# Redesigning a nanobody against 7,8-dihydroneopterin aldolase

A phenylalanine on a short helix is the landmark of this site on 7,8-dihydroneopterin aldolase from Hyphomicrobiales. Nearby lie several histidines and a proline-rich loop carrying a lysine. Every structure and binding effect described here is computed, and none is measured.

Target sequence: MSLPSKVIIEQLELHAYHGWHKHEKEFGQPFTVDIEFDVDIAIEAASDLLQDALDYDAIVTTVRRLFVESRYKLVEAAAATLARGLLEQFPRVDAVHLRIRKLKPPIPERIGAVGVDLRLTRDQL

Starting nanobody (VHH): QVQLVESGGGLVQAGGSLRLSCTASGRTSSIILLAWFRQAPGKEREFLATVYWVDGDTYYMDSVKGRFTISRDKGKNTVYLQMDSLKPEDTAVYYCTALDYSDPDELYWGQGTQVTVSS

Computed backbone of the complex, before any changes:
Amino acid sequence: MSLPSKVIIEQLELHAYHGWHKHEKEFGQPFTVDIEFDVDIAIEAASDLLQDALDYDAIVTTVRRLFVESRYKLVEAAAATLARGLLEQFPRVDAVHLRIRKLKPPIPERIGAVGVDLRLTRDQL
Amino acid sequence: QVQLVESGGGLVQAGGSLRLSCTASGRTSSIILLAWFRQAPGKEREFLATVYWVDGDTYYMDSVKGRFTISRDKGKNTVYLQMDSLKPEDTAVYYCTALDYSDPDELYWGQGTQVTVSS
């Protein structure tokens, strides 16, 4: 039996140093990351065993390594790197959908966020 | 084109409090954030906190979260750093910086104000 689903992490708040401008590189800024994994959960739904489920701690640790510990001038580059890395680290996952938002862009107007909405499938690797 | 002047530094006993001020002058209409840094002798400059000028939102590094409070008074073009529960490790020159939208590749810096925390 298959049970195609989305496993989600919402509103993961991270401080990172991506950006073109000097303050972005020197003292960083807050970002949010939303992740949706396309994955079949039939095994863990039937077994009710934690070892069969995607490990949320491992996902967040991977995001920290790939997004927080790197520095790109463009959010688009950071997002693409993260999407590819998540698919590589979690081979069960068929596709990843990322929304990455810069919460305080260097723009004088009031803006809720600017960002990138990116979907990457395994066959696009 | 933006000038920043810090004040309020001084000598204080451990456990005490100080309030620093930073007043912006000159071409201030395009300021989008102000921030506080510090530099202890022999160390690199350390970012502490920022306030976003339009909405007043704040961000703090873990080293000062819960002890330091950044705030702003837009009418006076002034940002404050309230420092509580001071430790000898907080001894440093404290700098204010501003980001001006019209010159986004440059940060403007004040001259600094000395804070000395004695044990």

Numbering runs sequentially along each chain, without an antibody scheme. At the start, binder L33, A35, F37, F47 and L107 surround that phenylalanine, target F27. CDR2 meets target K104 and H15, while CDR3 reaches target H21, H23 and the proline-rich loop. Each trial modifies the parent, meaning the best design so far.

## Trial 1: V54D

Problem: What happens when V54D puts an acid in CDR2?

Solution: V54D scores level with the parent and is not kept. The valine rests against target R110, whereas the aspartate finds no lasting partner. A nearby opposite charge does not guarantee a salt bridge.

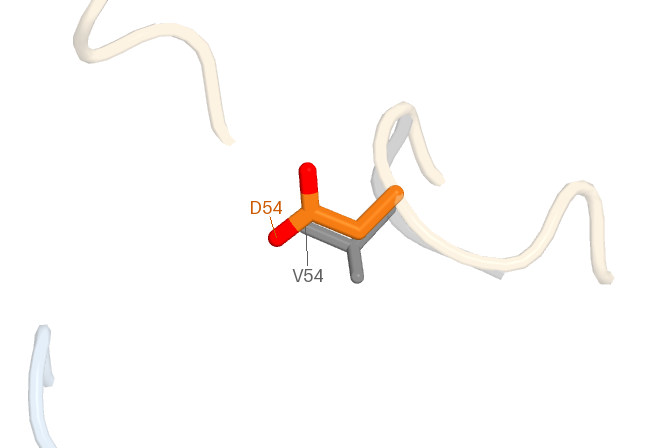
V54D, with the old binder laid onto the new pose, shows the old side chain in gray and the new in orange, with no target residue (blue in other close-ups) near enough to draw. Each close-up shows one of several predicted models, with close polar atoms joined by dashes; the text counts only contacts that most of the models share.

## Trial 2: D55G+Y59W

Problem: How does CDR2 respond to glycine at 55 and tryptophan at 59?

Solution: D55G+Y59W is predicted to destabilize the complex, so the parent stays. In the parent, D55 forms a salt bridge with target K104, and Y59 lies against target H15 and hydrogen-bonds to it. The variant cannot be placed reliably on the target. Lost charge, a looser backbone or the larger ring could each be responsible.

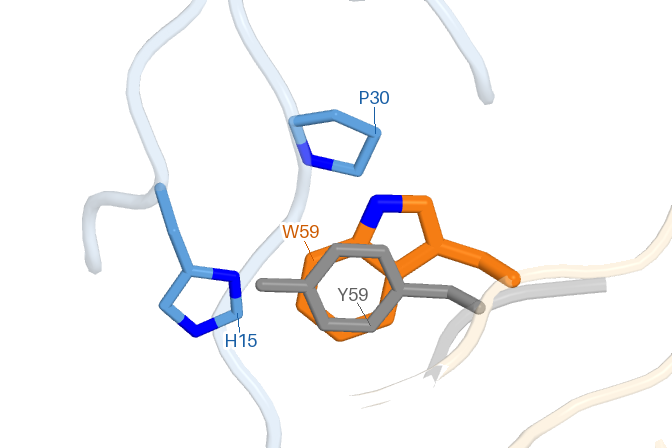
Y59W is shown with target H15 and P30.

## Trial 3: L99V

Problem: What does a shorter hydrophobic side chain do at CDR3 position 99?

Solution: Predicted affinity rises with L99V, which becomes the parent. Both leucine and valine touch target H23, so the contacts do not explain the gain. The compact, branched valine may simply fit more easily beside the helix.

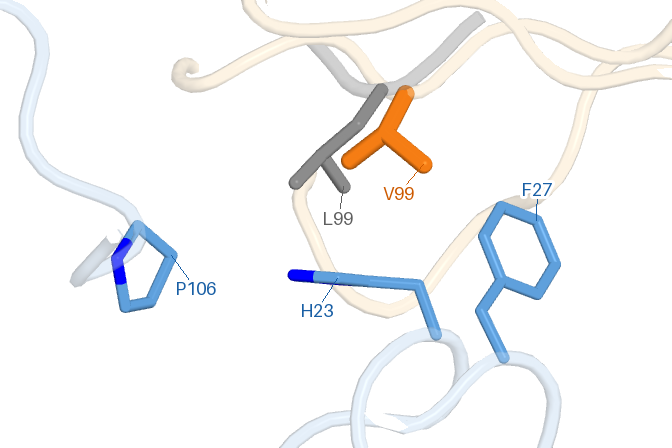
L99V is shown with target H23, F27 and P106.

## Trial 4: Y101F

Problem: Does the hydroxyl of Y101 in CDR3 matter?

Solution: The predicted effect of Y101F is neutral, and tyrosine stays. Either ring sits against target P108, suggesting that this contact relies on the carbon surface rather than the hydroxyl.

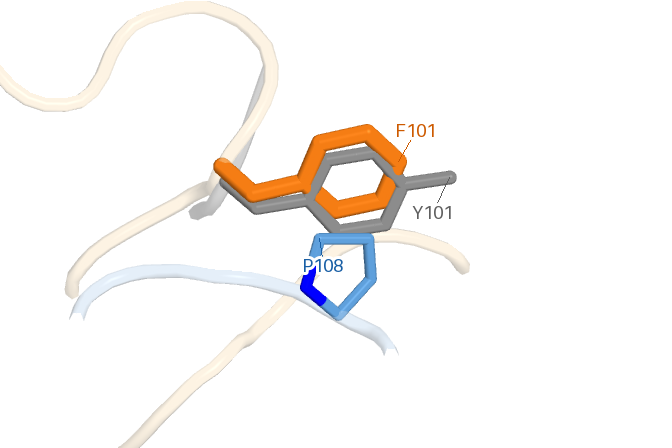
Y101F appears beside target P108.

## Trial 5: Y59F

Problem: What about removing the hydroxyl from Y59 in CDR2?

Solution: Y59F scores about the same as the parent and is set aside. In this parent, Y59 leans on target H15 without a hydrogen bond, and phenylalanine preserves that ring contact.

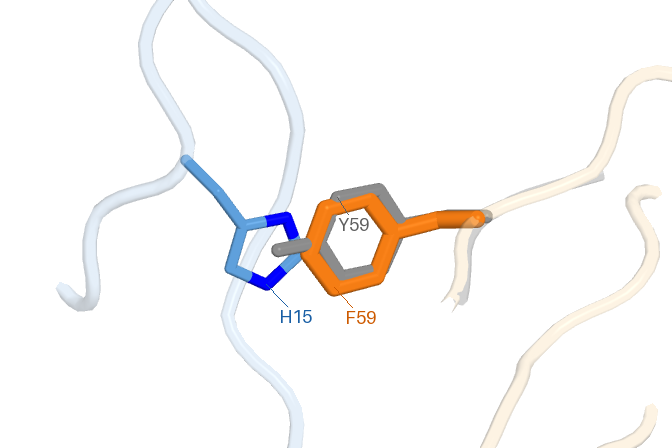
Y59F appears beside target H15.

## Trial 6: D105E

Problem: What follows from lengthening the acid at CDR3 position 105?

Solution: D105E scores above the parent and is carried forward. The aspartate's hydrogen bond to target H21 gives way to glancing contact with target W20 and K22. Elsewhere, binder Y59 regains its hydrogen bond to target H15 and meets target Q29 and P30. The benefit may therefore come from a shift in how the whole binder sits.

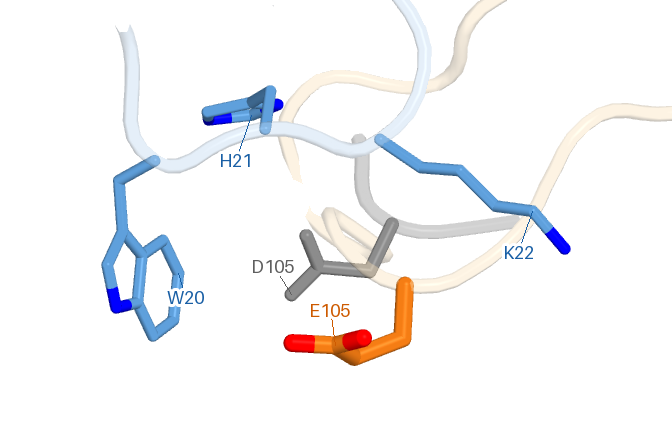
D105E is shown with target W20, H21 and K22.

## Trial 7: I32F+V54D

Problem: How does an aromatic ring in CDR1 combine with aspartate at 54 in CDR2?

Solution: I32F+V54D is predicted to stabilize the complex, and both substitutions are kept. Where I32 touches target P106 and P108, F32 spans target H23, K104, P105 and P106, linking helix and loop. D54 gives up the valine's faint contact with target P108, E109 and R110.

Binder T97 also reaches target F27 and binder E105 hydrogen-bonds to target H21, while Y59 loses its recent gains. Since V54D alone is neutral in the starting design, the new ring is the likelier cause.

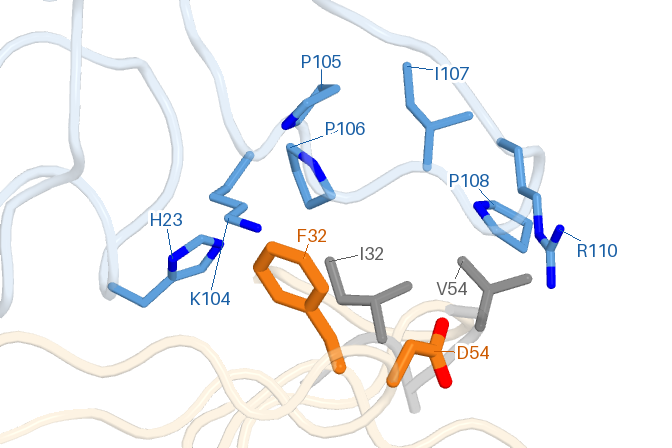
I32F+V54D is shown with target H23, K104 through P108, and R110.

## Trial 8: L33V+P104L

Problem: What comes of trimming L33 in CDR1 while replacing a CDR3 proline with leucine?

Solution: L33V+P104L is superior by the score and becomes the parent. V33 still touches target F27, and L104 adds target P106 to the proline's contact with target H21. Binder T50 now meets target F27, and binder L107 meets target E26. Binder E105 loses its packing against target H21 but gains a backbone hydrogen bond with target K22. Either a better fit around F27 or the leucine's reach could explain the result.

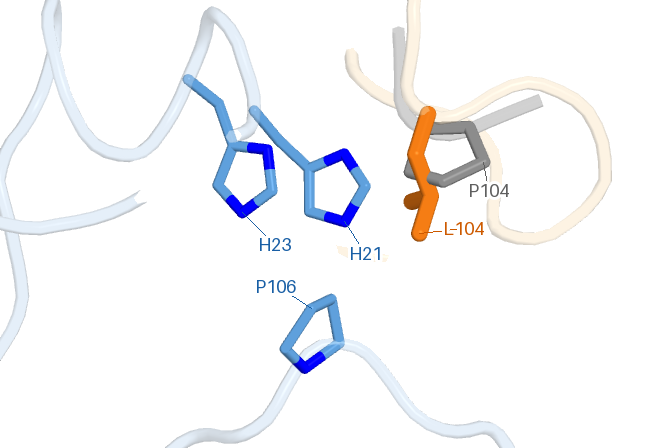
Binder P104L is shown with target H21, H23 and P106.

## Trial 9: I31L+E105D

Problem: What if CDR1 takes leucine at 31 and CDR3 returns to aspartate at 105?

Solution: I31L+E105D leaves predicted affinity about unchanged, and the parent stays. Neither residue at 31 holds a target contact. D105 keeps the hydrogen bond to target H21 but drops the backbone bond with target K22. Glutamate's earlier advantage may thus depend on its surroundings, unless I31L masks a loss.

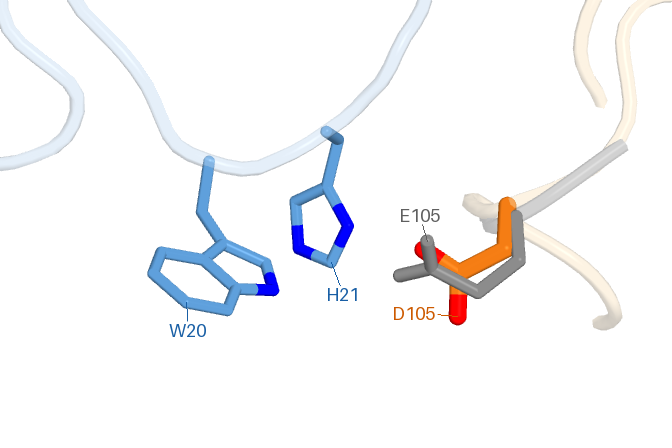
E105D is shown with target W20 and H21.

## Trial 10: L104I

Problem: Does side-chain branching matter at CDR3 position 104?

Solution: L104I is on a par with the parent and is not adopted. Isoleucine retains target P106 and exchanges target H21 for H23. Target K22 gains a salt bridge with binder E106 while losing its backbone bond with binder E105, so the changes may offset each other.

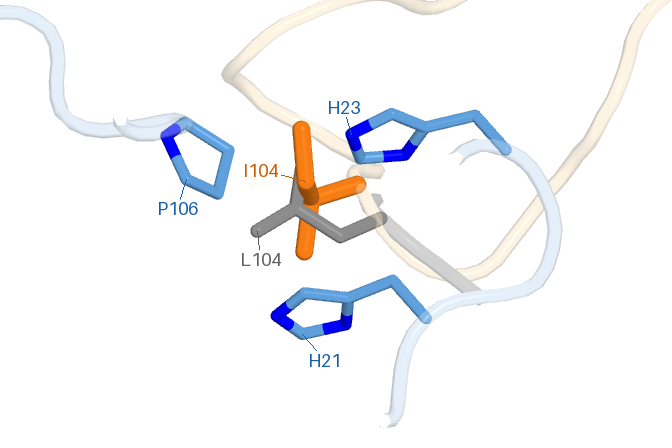
L104I is shown with target H21, H23 and P106.

## Trial 11: Y101D

Problem: What happens when aspartate replaces the ring at CDR3 position 101?

Solution: Predicted affinity falls sharply with Y101D, and it is discarded. Tyrosine covers target P106, I107 and P108, but aspartate makes no stable contact. Binder F32 also loses target P105, and binder E105 loses its backbone bond with target K22, although binder Y59 gains target P30. A short, charged group seems poorly suited to this nonpolar stretch.

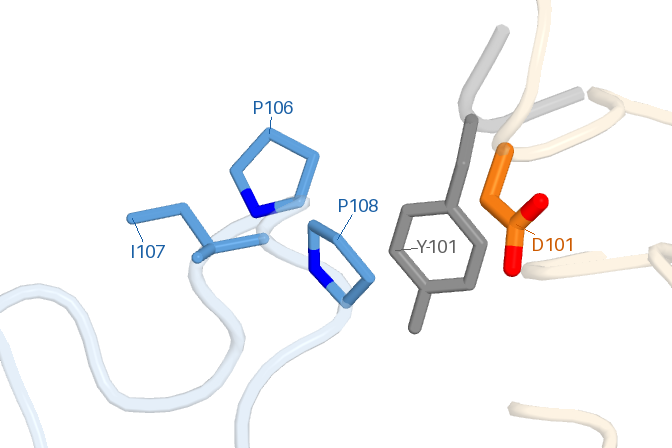
Y101D is shown with target P106, I107 and P108.

## Trial 12: D57R

Problem: How does reversing the charge at CDR2 position 57 play out?

Solution: D57R scores level with the parent, which is retained. Arginine loses the salt bridge to target K104 but still lies against it, touches target P30 and pairs with target E13. Meanwhile, binder D54 forms its own salt bridge to K104, which plausibly compensates.

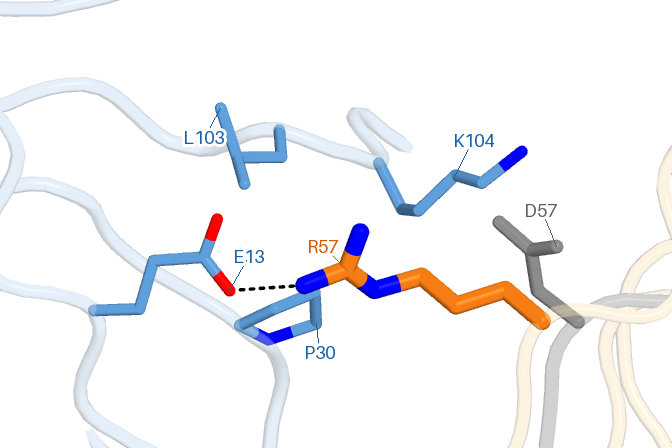
D57R is shown with target E13, P30, L103 and K104.

## Trial 13: Y101L

Problem: What happens when leucine replaces the ring at CDR3 position 101?

Solution: Y101L has little predicted effect, and tyrosine stays. Leucine keeps target P106 and P108, though it misses I107. Together with the phenylalanine and aspartate results, this suggests that the position needs hydrophobic bulk, which need not be aromatic.

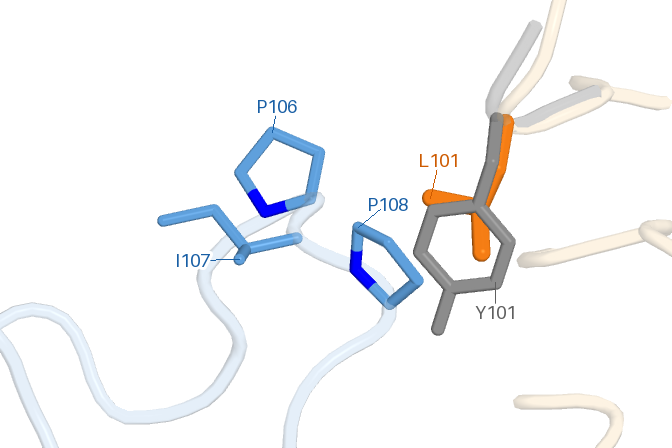
Y101L is shown with target P106, I107 and P108.

## Trial 14: F32Y+V33L

Problem: How does CDR1 take a hydroxyl at 32 and a return to leucine at 33?

Solution: The predicted effect of F32Y+V33L is strongly negative, so neither substitution is kept. Y32 preserves the ring's contacts and adds a hydrogen bond to the backbone of target K104, while L33 still touches target F27.

Elsewhere, binder F37 loses target E26, binder T50 loses target F27, and binder E105 loses its backbone bond with target K22. New packing appears between binder Y59 and target P30, and between binder E105 and target H21. The added bulk may unseat neighboring contacts, but neither substitution is tested alone.

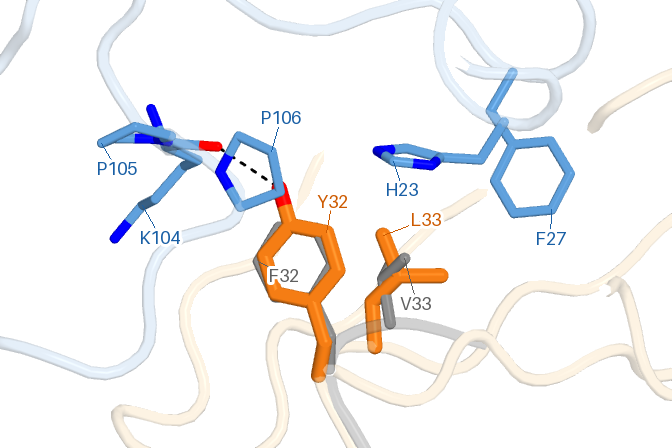
F32Y+V33L is shown with target H23, F27, K104, P105 and P106.

## Trial 15: A35I+D57W

Problem: What do larger side chains do at 35 in CDR1 and 57 in CDR2?

Solution: A35I+D57W scores below the parent and is dropped. I35 touches target F27 as alanine does, but binder V33 and T50 lose that ring, and binder F37 loses target E26. W57 rests on target P30 and K104 without the salt bridge. Crowding around F27 is a plausible cause, since position 57 tolerates arginine, though tryptophan may contribute too.

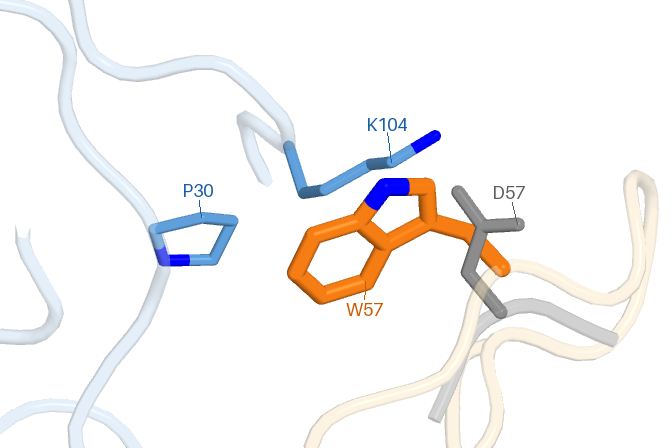
D57W is shown with target P30 and K104.

## The final design: I32F+L33V+V54D+L99V+P104L+D105E

The best design comes from trial 8. It scores far above the start, and its interface is predicted with confidence.

Final sequence: QVQLVESGGGLVQAGGSLRLSCTASGRTSSIFVLAWFRQAPGKEREFLATVYWDDGDTYYMDSVKGRFTISRDKGKNTVYLQMDSLKPEDTAVYYCTAVDYSDLEELYWGQGTQVTVSS

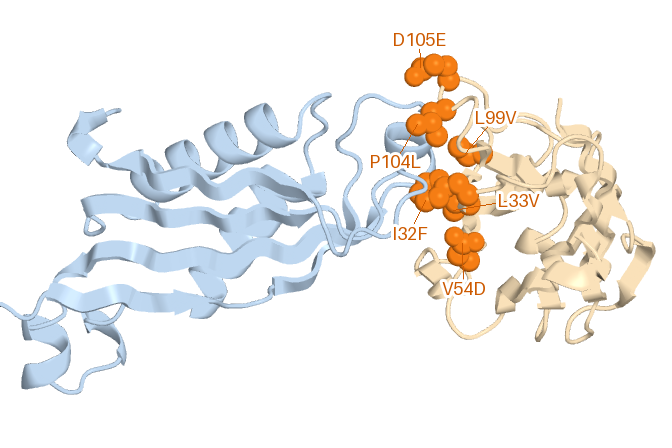
The final complex shows the target in pale blue and the binder in pale orange, with side chains that differ from the start as orange spheres.

## What this target wants from a binder

The predictions favor a largely hydrophobic pocket around target F27, built from binder V33, A35, F37, F47, T50, T97, V99 and L107. Valine is preferred to leucine at 99, and paired substitutions hint that 33 and 35 should also stay small.

Along the target's proline-rich loop, they favor nonpolar surface on the binder: phenylalanine at 32, tyrosine, phenylalanine or leucine at 101, and leucine or isoleucine at 104. The polar contacts in the best model come from an acid at binder 105 facing target H21 and from CDR2 acids facing target K104. Beside target H15, either tyrosine or phenylalanine serves at binder 59.

The clearest things to avoid are aspartate at binder 101 and enlarging 32 and 33 together beyond phenylalanine and valine. The predictions also disfavor D55G+Y59W and A35I+D57W, both of which remove an acid facing target K104 while adding bulk.